Side-chain swaps in an antibody Fv against a MafI family immunity protein

The starting design was an antibody Fv modelled against a MafI family immunity protein from Gottfriedia. Structures and outcomes alike were computed, not measured.

Target: MNLNSQIKNIVEGMSELSKNDIQAINELLVHDEWGVALEHLCASLIEDNINISNEQFIEIRNIGEKMKMESSLWEELNYFIR

Starting design: VH: EVQLVESGGGLVQPKGSLKLSCAASGFTFRYAFMNWVRQAPGKGLEWVARISISVFNYVTYYADSVKDRFTISRDDSQSMLYLQMNNLKTEDTAMYYCVRIFFNYWGQGTSVTVSS VL: DIQMTQSPASLSASVGETVTITCRASGNIKNYLAWFQQKQGKSPQLLVYNANYLADGVPSRFSGSGSGTQYSLKINSLQPEDFGSYYCQHVYSYPYTFGGGTKLEIK

Here is the predicted structure of the unmutated complex.
């Protein structure tokens, strides 16, 4: 599964994300802005205090690592794992 | 590693102003929501303010006790967090801490004394 | 605004004892609750997040529990380095209020 589809699937599995955030992330994905889409996802989880599974965290981390993004983007999400 | 270093505290008269700074290093500052927390001498912790990141247009939140007197701001290019404190009161006397996201990293604090 | 009522305000205990500190929220905070330790003259340090998850480097003798409006921090087999002040905080909604603190002193 490519990075675009991986991010899309993660977002679809997160029912607590706001409609506006889902729309913003999907718009970024349509324009192939995968890094910005992942940044928006991580920021939305933090702003709205949305808990994630350990599997979801690992998936976000793996995507960020494949894109060689700074680990501080997802490191704080460890505090959202339930 | 992660470091948060506050500065700009000092002695100030009531109704005066002071601007606190926090220099951040060891992480990508532009990804981090930031907070100020204070502690009056011999007292407990009080959350003061929080600032979001560019994704949310740097929206800010304040405790009622400081609203309209304090302004939290940030400079992502310099990795700096600020707290502009206006119309200071004696009850604003406290140690002020710069705090990252989930309160998992705290600076050493900078002391503010508001006294005549 | 959600208020945090922390008890006891102070507690004396001996090394090796087990102590429990409690926090009650004025509304359901859905486990968005953190615990902090502050040693004399130092900055606070995160112990527990999301009610029952230990922060990195925190000894397993610390544990958090609770749900809804009632939360507890338990410290098993107290060590000399555990004496100091403890605070709970909710991060469920603004403002992110702290409990009043518990000073844990050596008996």
């Amino acid at each position: 599964m490519n990075l675009n589809s991986q991010i899309k699937n993660i977002v679809e599995g997160m029912s607590e994300l706001s409609k506006n955030d889902i729309q913003a992330i999907n718009e970024l994905l349509v324009h192939d802005e995968w890094g910005v889409a992942l940044e928006h996802l991580c920021a939305s989880l933090i702003e709205d205090n949305i808990n994630i599974s350990n599997e979801q965290f690992i998936e976000i981390r793996n995507i960020g690592e494949k894109m060689k993004m700074e680990s501080s983007l997802w490191e704080e999400l460890n505090y959202f794992i339930r | 590693e992660v470091q948060l270093v506050e500065s700009g505290g000092g002695l100030v008269q009531p109704k005066g102003s002071l601007k606190l700074s926090c220099a951040a290093s060891g992480f990508t500052f532009r990804y981090a929501f930031m907070n100020w927390v204070r502690q009056a001498p011999g007292k407990g912790l009080e959350w003061v303010a929080r600032i979001s990141i560019s994704v949310f247009n740097y929206v800010t939140y304040y405790a009622d006790s400081v609203k309209d007197r304090f302004t939290i701001s940030r400079d992502d290019s310099q990795s700096m967090l600020y707290l502009q404190m206006n119309n200071l009161k004696t009850e604003d006397t406290a140690m002020y801490y710069c705090v990252r996201i989930f309160f998992n990293y705290w600076g050493q604090g900078t002391s503010v004394t508001v006294s005549s | 605004d959600i208020q945090m009522t922390q008890s006891p305000a102070s507690l004396s205990a001996s090394v090796g004892e087990t102590v429990t500190i409690t926090c009650r929220a004025s509304g359901n905070i859905k486990n968005y609750l953190a615990w902090f330790q502050q040693k004399q003259g130092k900055s606070p340090q995160l112990l527990v997040y999301n009610a029952n998850y230990l922060a990195d480097g925190v000894p397993s003798r610390f544990s958090g529990s609770g749900s809804g409006t009632q939360y507890s921090l338990k410290i098993n087999s107290l060590q000399p380095e555990d004496f100091g002040s403890y605070y709970c905080q909710h991060v469920y909604s603004y403002p992110y209020t702290f409990g009043g603190g518990t000073k844990l002193e050596i008996k």

Numbering ran sequentially along each chain. Binder residues are marked VH or VL, and unmarked residues belong to the target.

The binder lay across two helical stretches. On one, VH R30 and Y31 met E39, while VH F33, V55 and F56 covered the surface from H40 to E47. On the other, CDR-H3 met E76, Y79 and F80. VL reached Y79, R82 and the loop around N49.

The first step swapped Y to H at VH position 31, in CDR-H1, where tyrosine hydrogen-bonded to E39 and packed against E39 and L73. For predicted binding, this was very harmful. No reliable pose emerged, perhaps because the smaller, more polar ring covered that patch poorly.

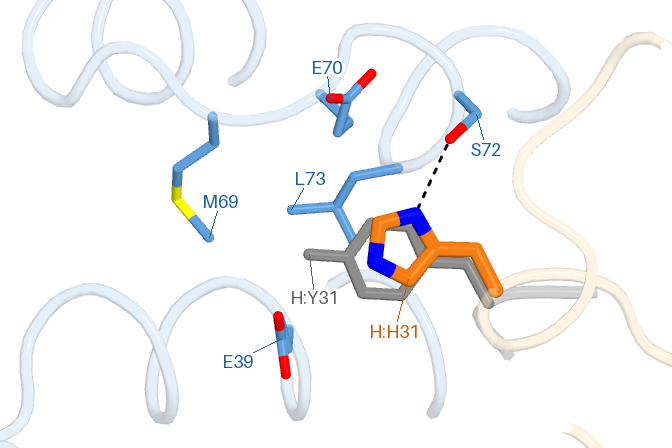
VH Y to H at position 31 near E39 and L73, with the old side chain gray, the new one orange and target residues blue. Each close-up shows one of several predicted models, with close polar atoms joined by dashes; the discussion ignores those that don't recur across predictions.

The next step paired Y to N at VH position 105 with Y to F at VL position 53. The former tyrosine grazed E76, and the latter rested on R82. With both adopted, the target was expected to be held more weakly. The complex could not be placed with confidence, leaving the cause unresolved.

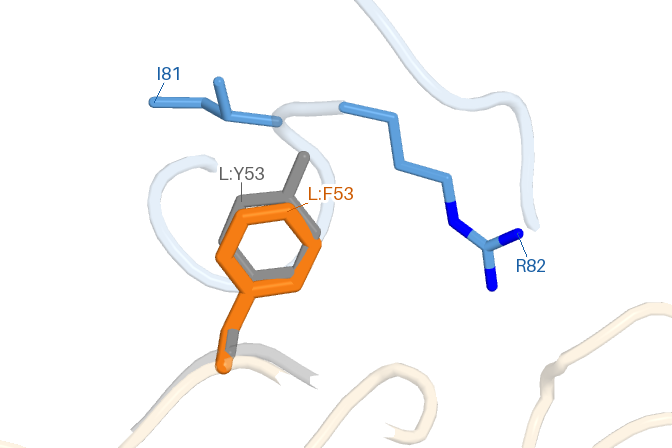
VL Y to F at position 53, beside I81 and R82.

At VH position 102, in CDR-H3, F was swapped to L. The ring had packed against Y79 and F80. The variant was predicted to bind about as before and was not kept. Leucine only brushed Y79, suggesting that the ring's packing added little in this setting.

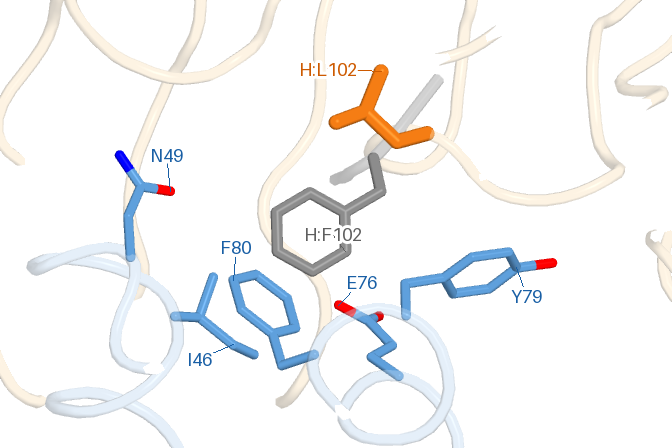
VH F to L at position 102, near Y79 and F80.

Two VH swaps followed, I to V at position 53 and I to Q at position 101. The first isoleucine skimmed A43, and the second packed against I46 and E76. Predicted binding rose, and this became the working design. VH V53 still skimmed A43, while VH Q101 hydrogen-bonded to E76. An amide plausibly suited that carboxylate better than a hydrocarbon did, though neither swap was tried alone. Some contacts elsewhere lapsed, including the hydrogen bond from VH Y31 to E39.

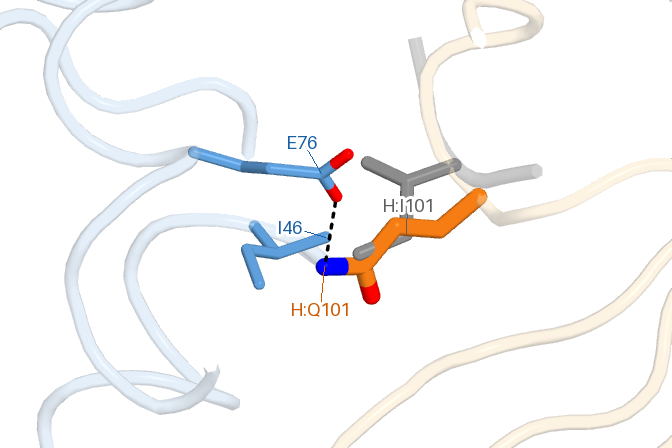
VH I to Q at position 101, with I46 and E76.

VL then received Y to R at position 49, Y to N at position 53 and V to S at position 91. The old residues respectively packed on Y79, grazed I81 and R82, and made a backbone hydrogen bond to N49. The set was very harmful to modelled binding. VL R49 still met Y79 and VL S91 kept the backbone bond, while VL N53 had no stable partner. These modest contact changes did not explain so large a loss.

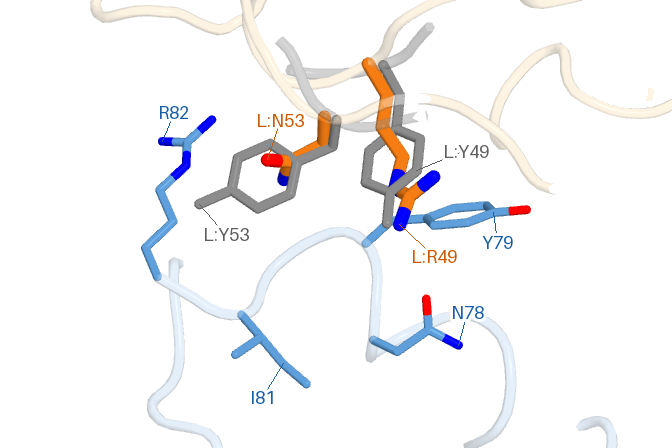
VL Y to R at position 49 and Y to N at position 53, near Y79, I81 and R82.

Next came N to A at VH position 104 and Y to R at VL position 53. The asparagine hydrogen-bonded to E76 and Y79 and packed on Y79, and the tyrosine lightly touched I81 and R82. Together the swaps were expected to hold the target more tightly, and both were carried forward. VH A104 kept the Y79 packing, VL R53 brushed R82, and VH Y61 gained packing on E47. The asparagine's hydrogen bonds appeared dispensable, but the source of the gain was unclear.

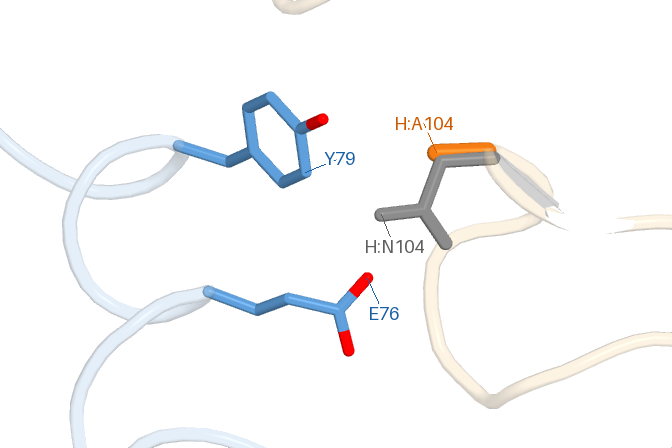
VH N to A at position 104, with E76 and Y79.

VH position 31 was revisited with Y to I. Tyrosine now packed against E39, E70 and L73. The variant was predicted to bind far more loosely. Isoleucine retained E39 and L73 but missed E70, and packing by VH T28, F56 and Y61 also fell away. Taken with the histidine result, this suggested a need for tyrosine's size and reach.

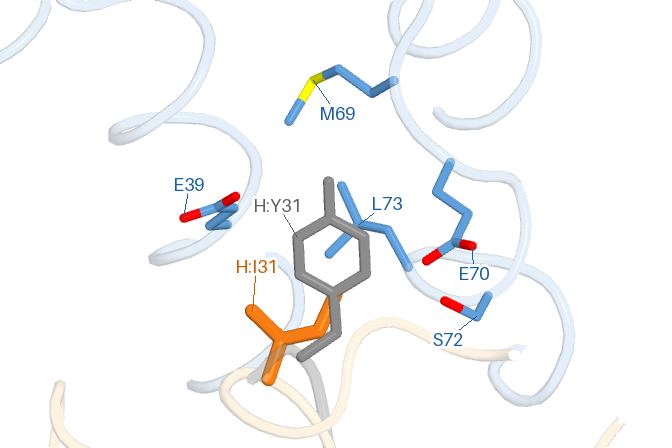
VH Y to I at position 31, among E39, E70 and L73.

The following step combined F to P at VH position 102 with N to G at VL position 31. Phenylalanine lay against I46, E76, Y79 and F80, and asparagine had no lasting contact. Computed binding dropped sharply. Proline missed I46, glycine grazed R82, and VH T28 lost E70 while bonding to S72. Both swaps altered backbone flexibility, so either might have disturbed the fit.

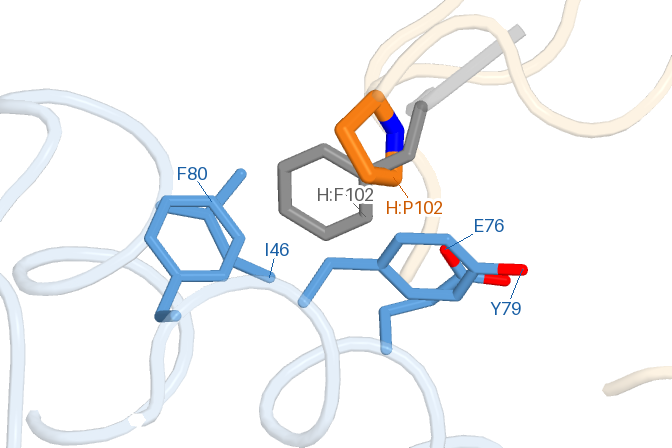
VH F to P at position 102, with I46, E76, Y79 and F80.

F to P at VH position 102 was then tried with F to L at VH position 56 and Y to P at VL position 94. Besides the same CDR-H3 contacts, this involved the packing of VH F56 on H40, A43, S44 and E47, and the hydrogen bond from VL Y94 to E47. The combination harmed predicted binding. VH P102 missed I46 and F80, VH L56 missed S44, and VL P94 lost steady contact. VH Y61 also lost its bond to E47. A new salt bridge from VH R50 to E47 apparently did not compensate.

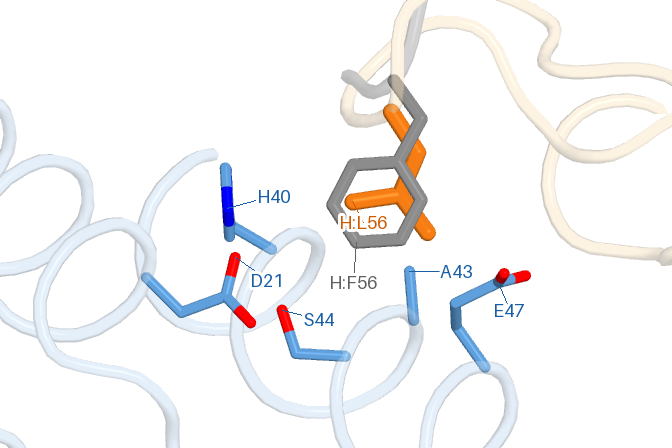
VH F to L at position 56, near H40, A43, S44 and E47.

Another step swapped T to R at VH position 28 and F to S at VH position 56. Threonine hydrogen-bonded to E70 and S72, and phenylalanine covered H40, A43, S44 and E47. With these, the target was expected to be held far more weakly. The binder took a different pose, with VH R28 forming salt bridges to D21, E47 and D48, and VH S56 scarcely reaching V36. Losing hydrophobic cover on the helix may have allowed the move.

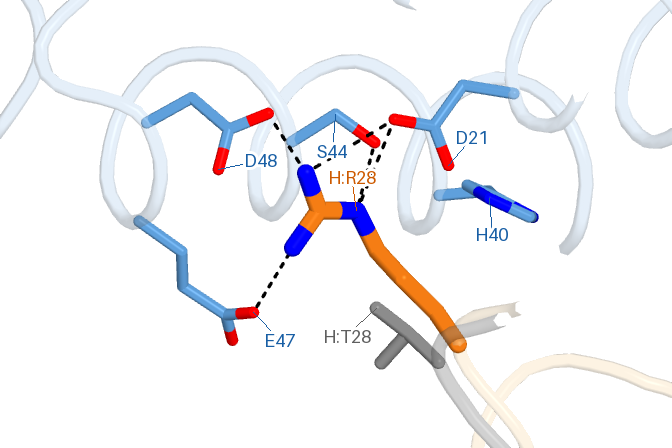
VH T to R at position 28 near D21, E47 and D48, with the old binder laid onto the new pose.

F to L at VH position 102 returned, alone, with the ring now contacting I46, E76, Y79 and F80. This variant was predicted to bind more tightly and became the working design. Leucine kept all but I46, VL L46 gained packing on Y79, and VL R53 bonded to the I81 backbone. The smaller side chain may have let VL settle closer. Since the swap had been neutral earlier, its value seemed to depend on the intervening changes.

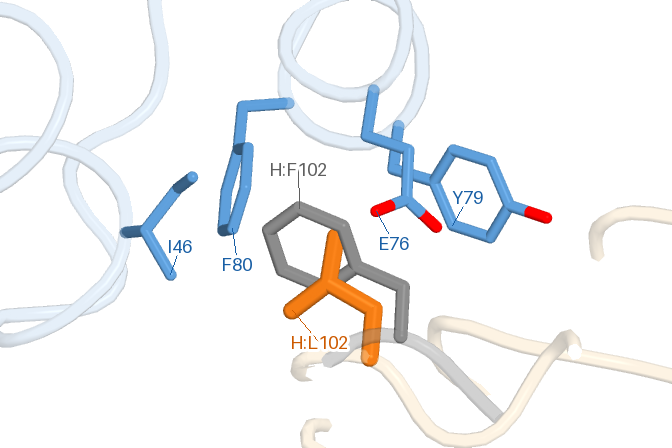
VH F to L at position 102, among I46, E76, Y79 and F80.

Q to A at VH position 101 was paired with V to Y at VL position 91. Glutamine hydrogen-bonded to E76, and the valine backbone to N49. Modelled binding fell steeply. Alanine merely brushed E76 and Y79, while tyrosine packed on Y79 and bonded to its backbone. The likely cost was giving up both earlier bonds, along with that from VL Y94 to E47.

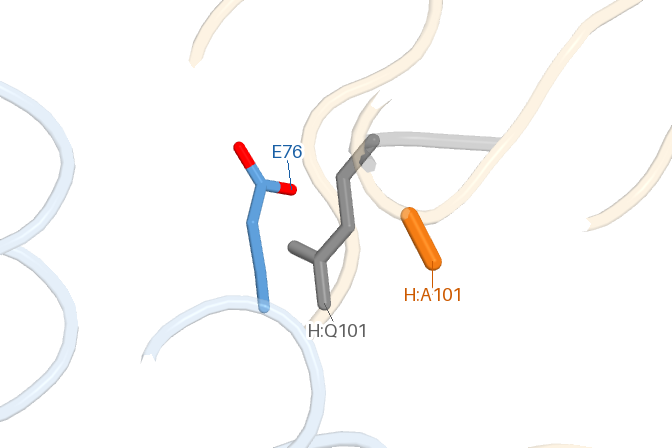
VH Q to A at position 101 beside E76, with the old binder laid onto the new pose.

Then came A to L at VH position 32, F to L at VH position 56 and V to L at VL position 91. Alanine had no steady contact, phenylalanine spanned H40 to E47, and the valine backbone bonded to N49. The set was beneficial for predicted binding and was kept. VH L32 reached S72, VH L56 retained H40 and A43, and VL L91 preserved the backbone bond. VH Y31 added M69, and VH L102 added I46. Snugger packing was a plausible cause, though no single swap could be credited.

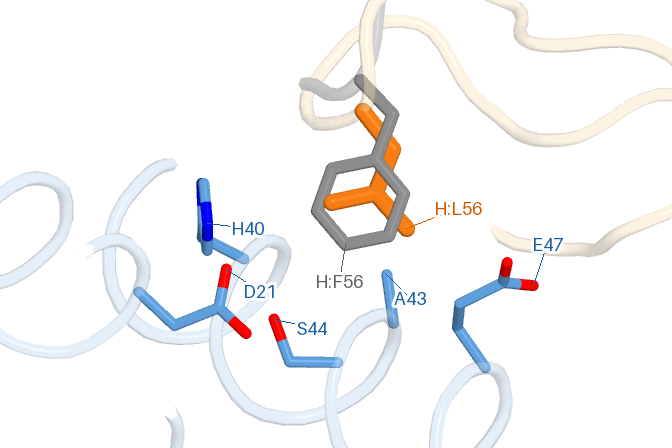
VH F to L at position 56, alongside H40, A43, S44 and E47.

T to R at VH position 28 reappeared with F to V at VH position 33. Threonine held E70 through packing and both backbone and side-chain hydrogen bonds, while phenylalanine covered A43, I46 and E47. The target was now expected to be held more weakly. Arginine lost the side-chain bond, valine reached only E47, and VH Y61 let go of E47. Thinner cover of the helix probably contributed, despite a new salt bridge from VH R50 to E47.

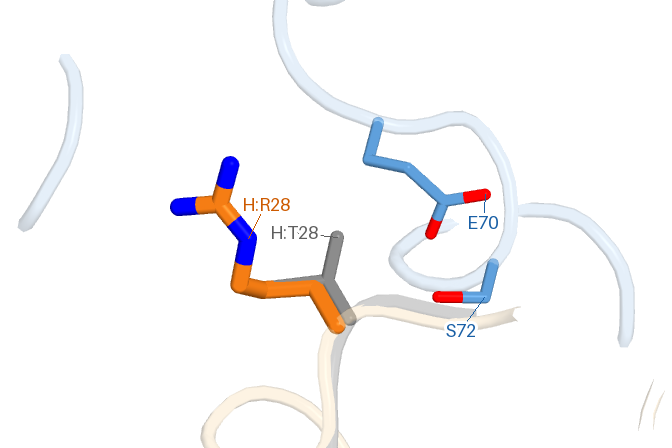
VH T to R at position 28, near E70 and S72.

A further step swapped R to L at VH position 30, A to R at VH position 104 and Y to W at VL position 32. Arginine formed a salt bridge with E39, alanine grazed E76 and Y79, and tyrosine packed on N49 and bonded to its backbone. The variant was predicted to bind much more loosely. None of the new residues made steady contact, the pose shifted, and VH R100 lost its salt bridge to E76. Lost charge pairing or added bulk could have been responsible.

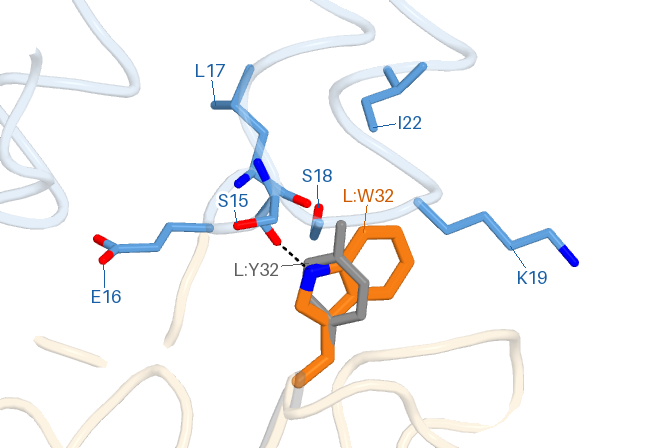
VL Y to W at position 32 near target residues S15 to K19 and I22, with the old binder laid onto the new pose.

F to V at VH position 27 was combined with Y to N at VL position 49. Phenylalanine lightly touched E70 and S72, and tyrosine packed on Y79. Computed binding dropped. VH V27 packed on S72 and VL N49 still met Y79, while VL R53 traded its I81 bond for packing on N78. Contacts explained little, although asparagine would offer Y79 less surface than a ring.

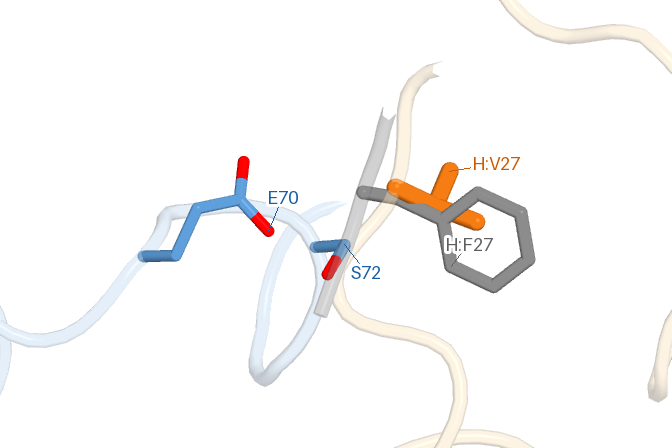
VH F to V at position 27, beside E70 and S72.

The best design was the working design that gained the three leucines together. It had a confidently modelled interface and was predicted to bind far better than the start. It carried VH L32, V53, L56, Q101, L102 and A104, with VL R53 and L91.

Final design: VH: EVQLVESGGGLVQPKGSLKLSCAASGFTFRYLFMNWVRQAPGKGLEWVARISVSVLNYVTYYADSVKDRFTISRDDSQSMLYLQMNNLKTEDTAMYYCVRQLFAYWGQGTSVTVSS VL: DIQMTQSPASLSASVGETVTITCRASGNIKNYLAWFQQKQGKSPQLLVYNANRLADGVPSRFSGSGSGTQYSLKINSLQPEDFGSYYCQHLYSYPYTFGGGTKLEIK

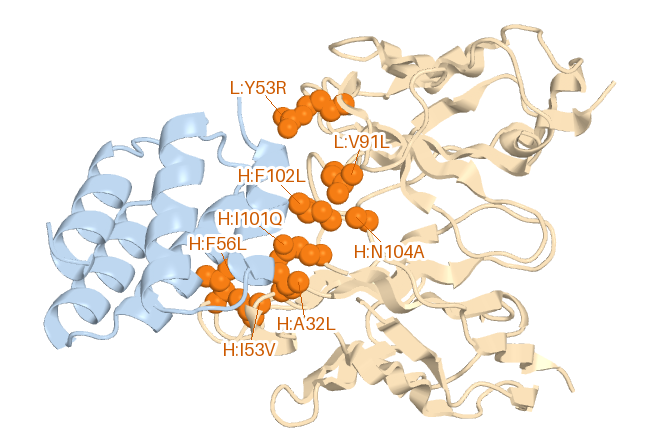
The final complex, with the target pale blue, the binder pale orange and side chains differing from the start as orange spheres.

For this target, the predictions favored polar partners for the glutamates: VH R30 for E39, VH R100 and Q101 for E76, VH T28 for E70, and VH Y61 and VL Y94 for E47. They favored hydrophobic cover in between, with VH F33 and L56 on the helix from H40 to E47, VH L102 against I46, Y79 and F80, and VL Y49 on Y79. VL Y32 and L91 held the loop at N49 through hydrogen bonds involving backbone atoms.

The clearest single-position preferences were tyrosine at VH 31, over histidine or isoleucine, and leucine at VH 102 once the earlier swaps were in place. The rest came from combined swaps and was less certain. Those predictions disfavored proline in CDR-H3, small residues at VH 33, 56 and 101, arginine at VH 28 and 104, and loss of the rings at VL 32 and 49. New salt bridges alone were no sign of tighter predicted binding.